# Fitting a minibinder to the edge and face of an Ig-like domain

An exposed β-strand offers backbone groups that need precisely aligned hydrogen-bond partners, while the nonpolar side chains beside it call for a close-fitting cover. This site, on an Ig-like domain-containing protein from Microgastrinae, poses both problems to a 93-residue minibinder.

Target: MITAPVITDFVGSMLVSQDSTVVLPCLAQGEPKPKIIWQSFNGTITHKMNPRYEILSNGDLLISSLKWEDMGGYICIARSKLGEDRQSTFIYPVQNSRLT

Starting binder: RIEFVIYEANNEELKKVLEIHDLMFQIYEAVKYNGKSDSSDKEIEKLSKELLKFLSDDELEAFFKFLKFLEENPPAAKSFRKFRSLIKEELEQ

All structures and binding effects here are computed predictions, not laboratory measurements. Each step makes one or more swaps in the current lead, the best binder so far, and is judged against it.

## The nonpolar face and its borders

Step 1. Is E3A/I6K/M24F/F80L beneficial, detrimental or neutral?

Prediction: Detrimental. In the starting binder, which remains the lead, E3 makes a backbone hydrogen bond to target S13, I6 touches target L15, M24 meets target W68 and Y92, and F80 rests on target F90. The variant cannot be placed reliably. Added charge or altered packing at these nonpolar contacts could be responsible, but no swap is isolated.

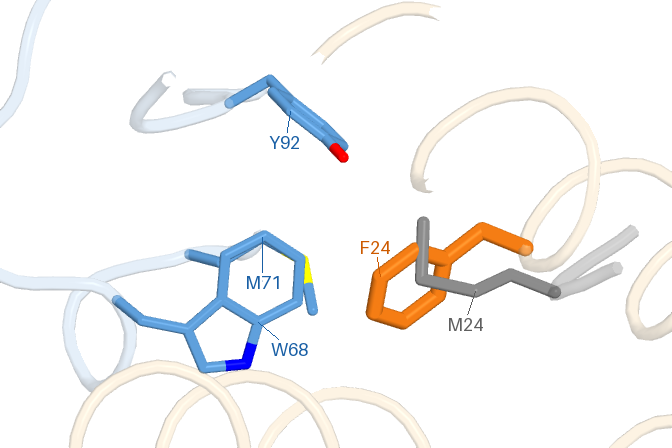
M24F overlaid on the earlier pose near target W68, M71 and Y92, with the old side chain gray, the new one orange and target residues blue. The close-ups each come from a single predicted structure, whose polar contacts are dashed; the text follows the consensus of the predictions, so the two can differ.

Step 2. What is F83Y likely to do to binding?

Prediction: Likely diminish it greatly. Binder F83, on helix 4, sits against target L15, F90 and Y92. With tyrosine, no dependable binding arrangement emerges, perhaps because the added hydroxyl is costly to bury there. F83 stays.

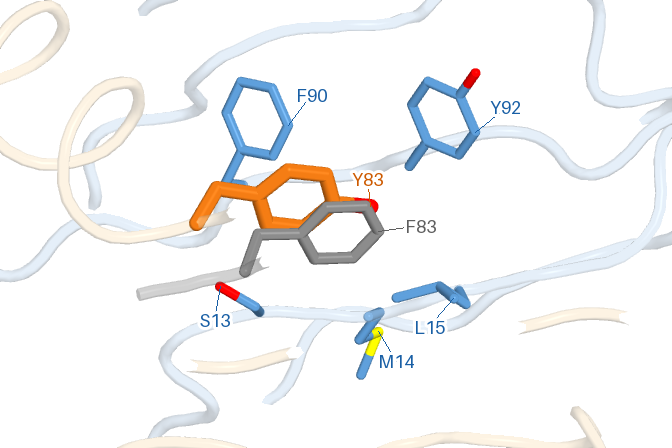
F83Y beside target L15, F90 and Y92.

Step 3. After F4Y/V5S/K65S/F83Y, how well does this binder bind?

Prediction: Probably far less well than before. In the lead, strand residues F4 and V5 cover target V11, S13 and L15, and K65 on helix 3 touches target F41. The variant's placement is uncertain, and it is dropped. F83Y could explain the loss alone, so the other swaps cannot be judged.

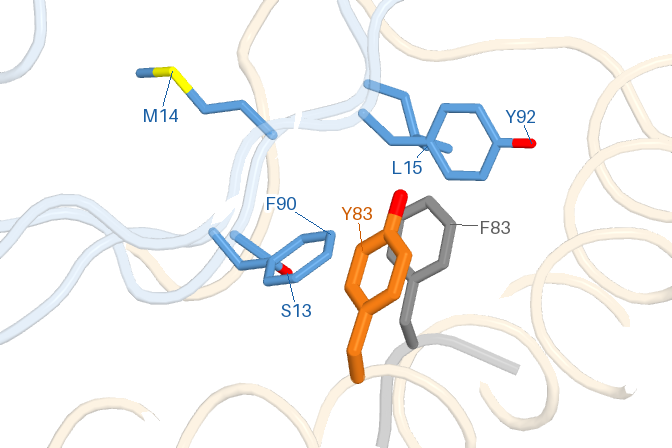
F83Y, one of this step's swaps, with target S13, L15, F90 and Y92.

## The strand edge

Step 4. Which label suits E3P: beneficial, detrimental or neutral?

Prediction: Neutral. This binder loop position keeps its backbone hydrogen bond to target S13, although binder F4 loses contact with target L15. Proline has no amide hydrogen, which suggests that the bond uses its carbonyl. The lead is unchanged.

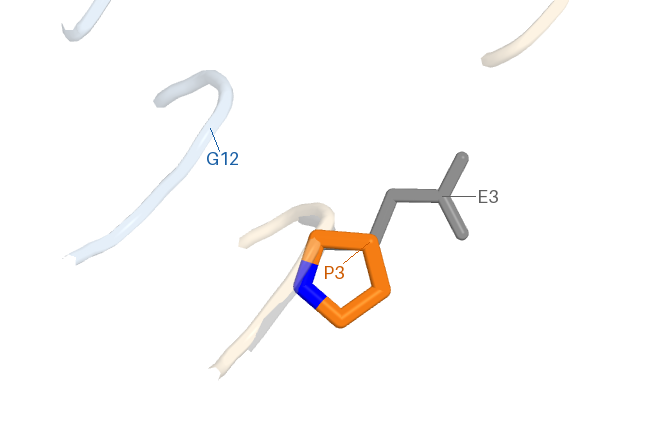
E3P next to target G12.

Step 5. What is R1S likely to do to binding?

Prediction: Likely enhance it. Arginine at the binder's N-terminus simply lies against target F10. Serine preserves that contact and adds hydrogen bonds to the backbone of target T8 and F10, plausibly fastening the chain's end. R1S is carried forward.

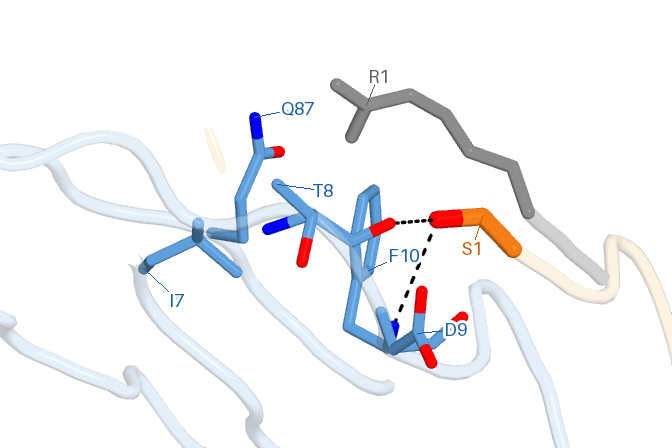
R1S near target T8, D9 and F10.

Step 6. After V5I, how well does this binder bind?

Prediction: Probably about as well as before. Like valine, isoleucine suits a strand, touches target V11 and pairs with the backbone of target S13 and L15. It also reaches target M14, apparently to little effect. The lead keeps valine.

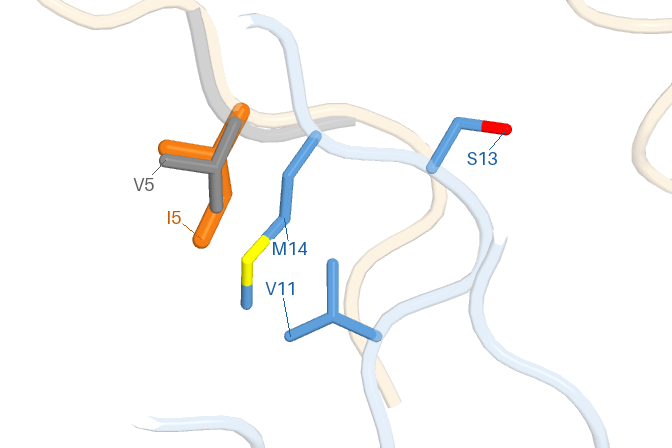
V5I with target V11, S13 and M14.

Step 7. Is E3D/V5I/Y7A/S79R beneficial, detrimental or neutral?

Prediction: Strongly beneficial. Binder D3 retains the backbone bond to target S13, and I5 again reaches target M14. Alanine at binder position 7 gives up tyrosine's packing against target L15 and V94, but still touches V16 and bonds to the L15 backbone. On helix 4, R79 trades serine's contact with target F90 for G12 and S88, keeping a hydrogen bond to the S88 backbone.

The gain comes even though binder E59 now lies near the like-charged target E69. V5I was neutral alone, and this step cannot apportion credit. All four swaps enter the lead.

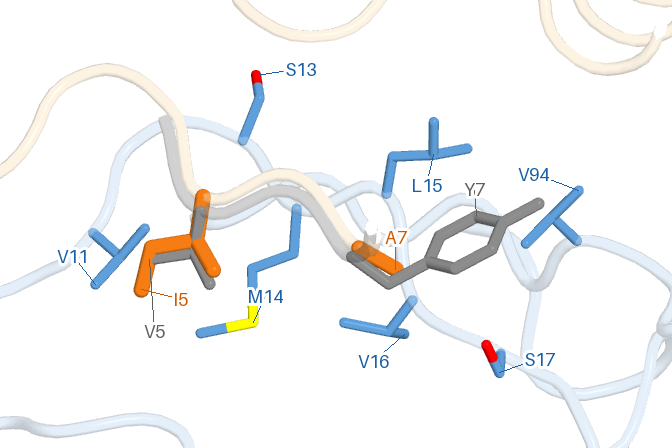
V5I and Y7A along target V11, M14, L15, V16 and V94.

## Helix 1 and the loop before it

Step 8. What is N10L likely to do to binding?

Prediction: Likely diminish it sharply. Binder N10 has no persistent target contact, yet the leucine variant cannot be positioned with confidence. Contacts do not explain this; asparagine may support the loop's shape. N10 stays.

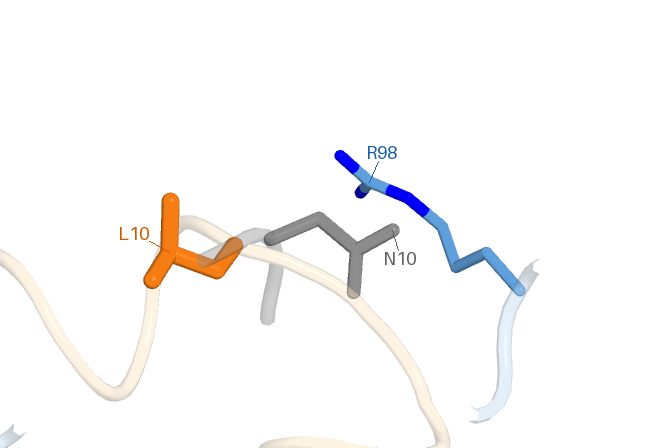
N10L overlaid on the earlier pose, near target R98.

Step 9. After V17I, how well does this binder bind?

Prediction: Probably much less well than before. Either side chain on helix 1 meets target L15, Y92 and V94, and binder E59 is no longer close to target E69, so the contacts offer no clear cause. The space may be too tight for an extra methyl group. V17 stays.

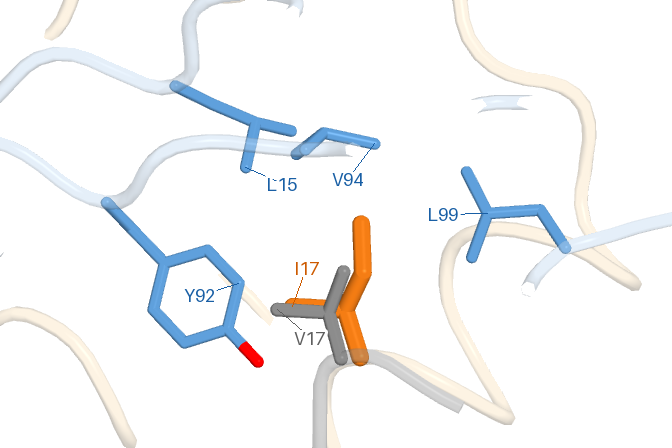
V17I among target L15, Y92 and V94.

Step 10. Which label suits E13T: beneficial, detrimental or neutral?

Prediction: Neutral. Binder E13 only grazes target S97 and R98, whereas threonine settles against target V94. This peripheral exchange seems to matter little, and the lead keeps glutamate.

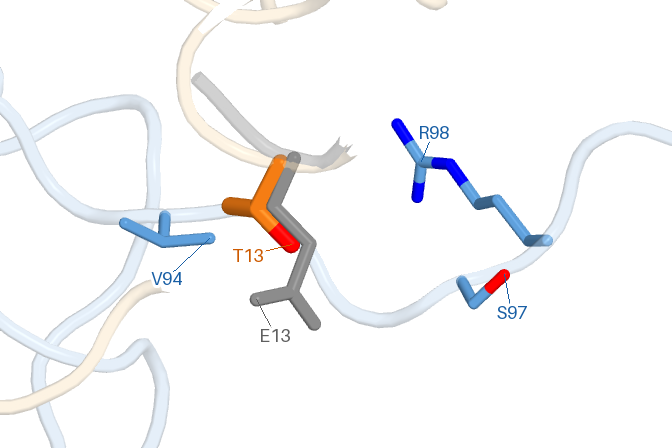
E13T near target V94, S97 and R98.

## The helical face and its rim

Step 11. What is M24A/L55V/F69M/F83Y likely to do to binding?

Prediction: Likely diminish it greatly. Shortening binder M24 and L55 removes their contacts with target W68, and that of M24 with Y92. Methionine at binder position 69 still covers target S40, F41, G73 and I75. Binder Y83 leaves target L15, F90 and Y92 for G12 and S13, hydrogen-bonding to the S13 backbone.

The binder shifts: its F63 and F66 gain contacts, but its I2 loses backbone pairing with target F10 and G12. This fits a hydroxyl seeking a polar partner, though no swap can be singled out. None is kept.

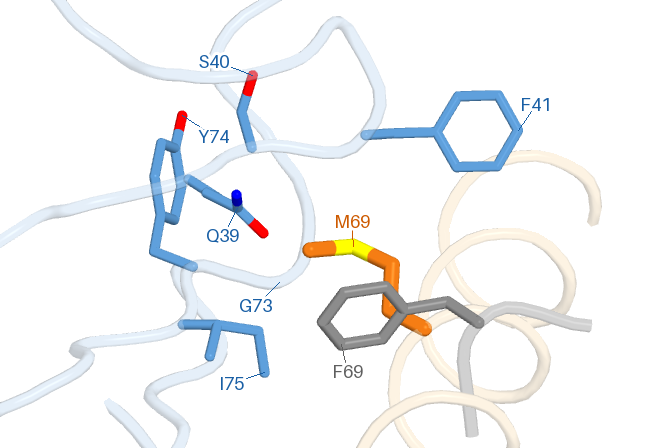
F69M near target S40, F41, G73 and I75, with the old binder overlaid on the new pose.

Step 12. After P75Q, how well does this binder bind?

Prediction: Probably better than before. Proline on helix 4 scarcely reaches target S88. Glutamine lies against target Q87 and S88 and hydrogen-bonds to Q87 and the S88 backbone, so its longer, polar side chain seems to suit this rim. Elsewhere, binder F4 gains contact with target M14, and binder E13 bonds to target N96. P75Q joins the lead.

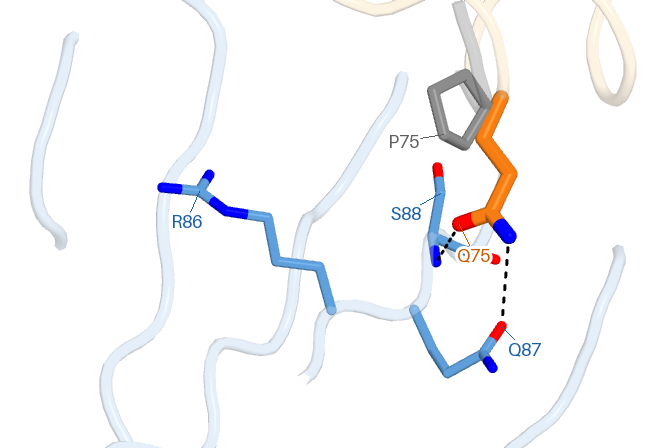
P75Q beside target R86, Q87 and S88.

## Side chains along the paired strand

Step 13. Is A7Y beneficial, detrimental or neutral?

Prediction: Detrimental. Tyrosine keeps alanine's backbone bond to target L15 and its contact with V16. However, binder E8 and E13 lose their hydrogen bonds to target N96, and binder F4 parts from target M14. The ring may unsettle its neighbours, suggesting that Y7A contributed in step 7. A7 stays.

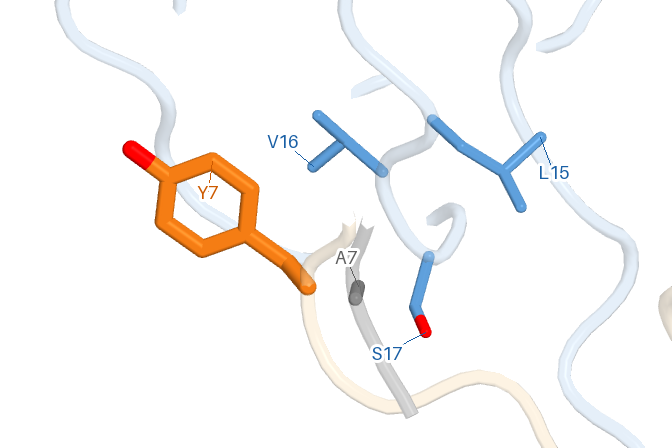
A7Y with target L15, V16 and S17.

Step 14. What is F4V/I5A/A7M/R79H likely to do to binding?

Prediction: Likely diminish it. Binder position 4 loses target M14 and L15, and position 5 loses target V11, although backbone pairing survives. Binder M7 and H79 retain their predecessors' contacts, with H79 adding a backbone hydrogen bond to target S13. The bonds to target N96 disappear again. Thinner strand packing or bulk at position 7 could be responsible, and the lead stands.

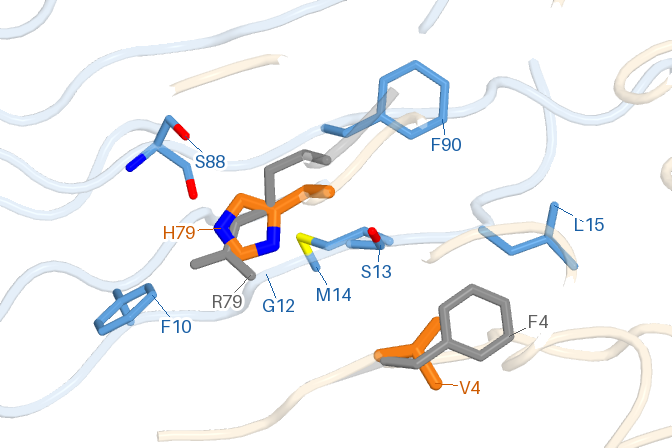
R79H and F4V near target G12, S13, M14, L15 and S88.

## Around target W68 and M71

Step 15. After I20V, how well does this binder bind?

Prediction: Probably about as well as before. I20 on helix 1 only brushes target W68 and Y92. Valine rests against Y92, and binder E59 gains contact with target E69, without evident benefit. The lead keeps isoleucine.

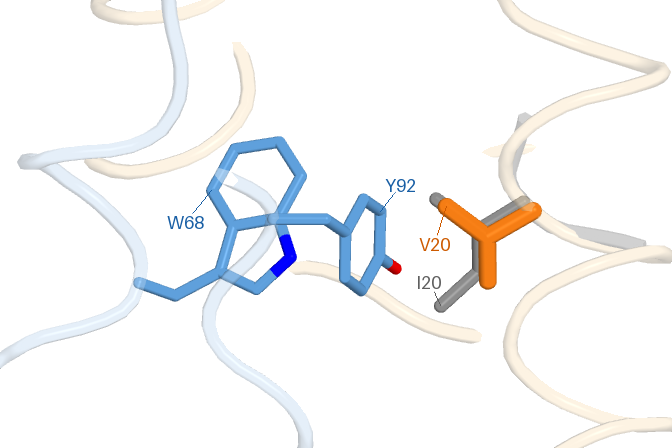
I20V near target W68 and Y92.

Step 16. Is F63A beneficial, detrimental or neutral?

Prediction: Strongly detrimental. Binder F63, on helix 3, makes only glancing contact with target M71, as alanine does with W68 and M71. Yet binder M24 loses target Y92, and binder N73 loses target I75. The ring may brace the binder's own helices, and it is retained.

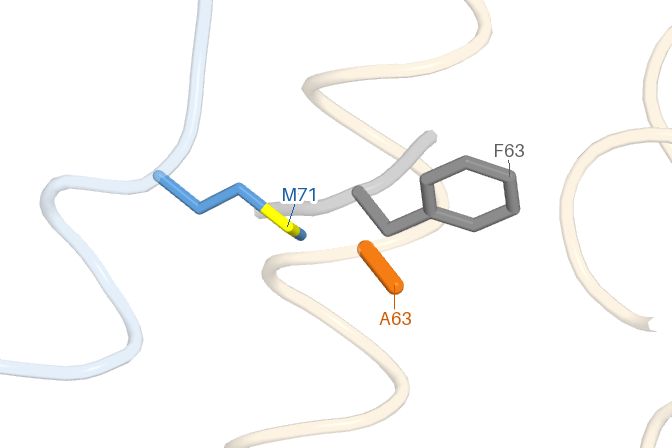
F63A next to target M71.

## What this target wants

The best design comes from step 12 and carries R1S/E3D/V5I/Y7A/P75Q/S79R. It has a confidently modelled interface and is predicted to bind far better than the start.

Final binder: SIDFIIAEANNEELKKVLEIHDLMFQIYEAVKYNGKSDSSDKEIEKLSKELLKFLSDDELEAFFKFLKFLEENPQAAKRFRKFRSLIKEELEQ

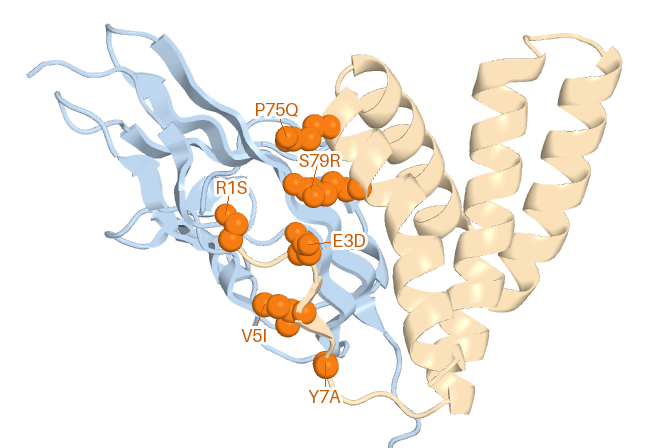
The final complex, with the target pale blue, the binder pale orange and side chains that differ from the start as orange spheres.

The predictions favor backbone pairing between binder residues 2 to 7 and the target edge from F10 to L15, with substantial nonpolar side chains at binder positions 4 to 6 and a small one at 7. At the rim, they favor hydrogen-bonding side chains: binder S1 near target T8, and binder Q75 near target Q87 and S88. Binder R79 fits nearby, though its separate contribution is unknown.

On the nonpolar face, the favored design sets V17 and F83 against target L15 and Y92, M24 and L55 against target W68, F66 and F80 against target F90, and F69 against target F41 and I75. The predictions argue against a hydroxyl on binder F83 and extra bulk at positions 7 or 17. They also favor keeping binder N10 and F63, however little these touch the target.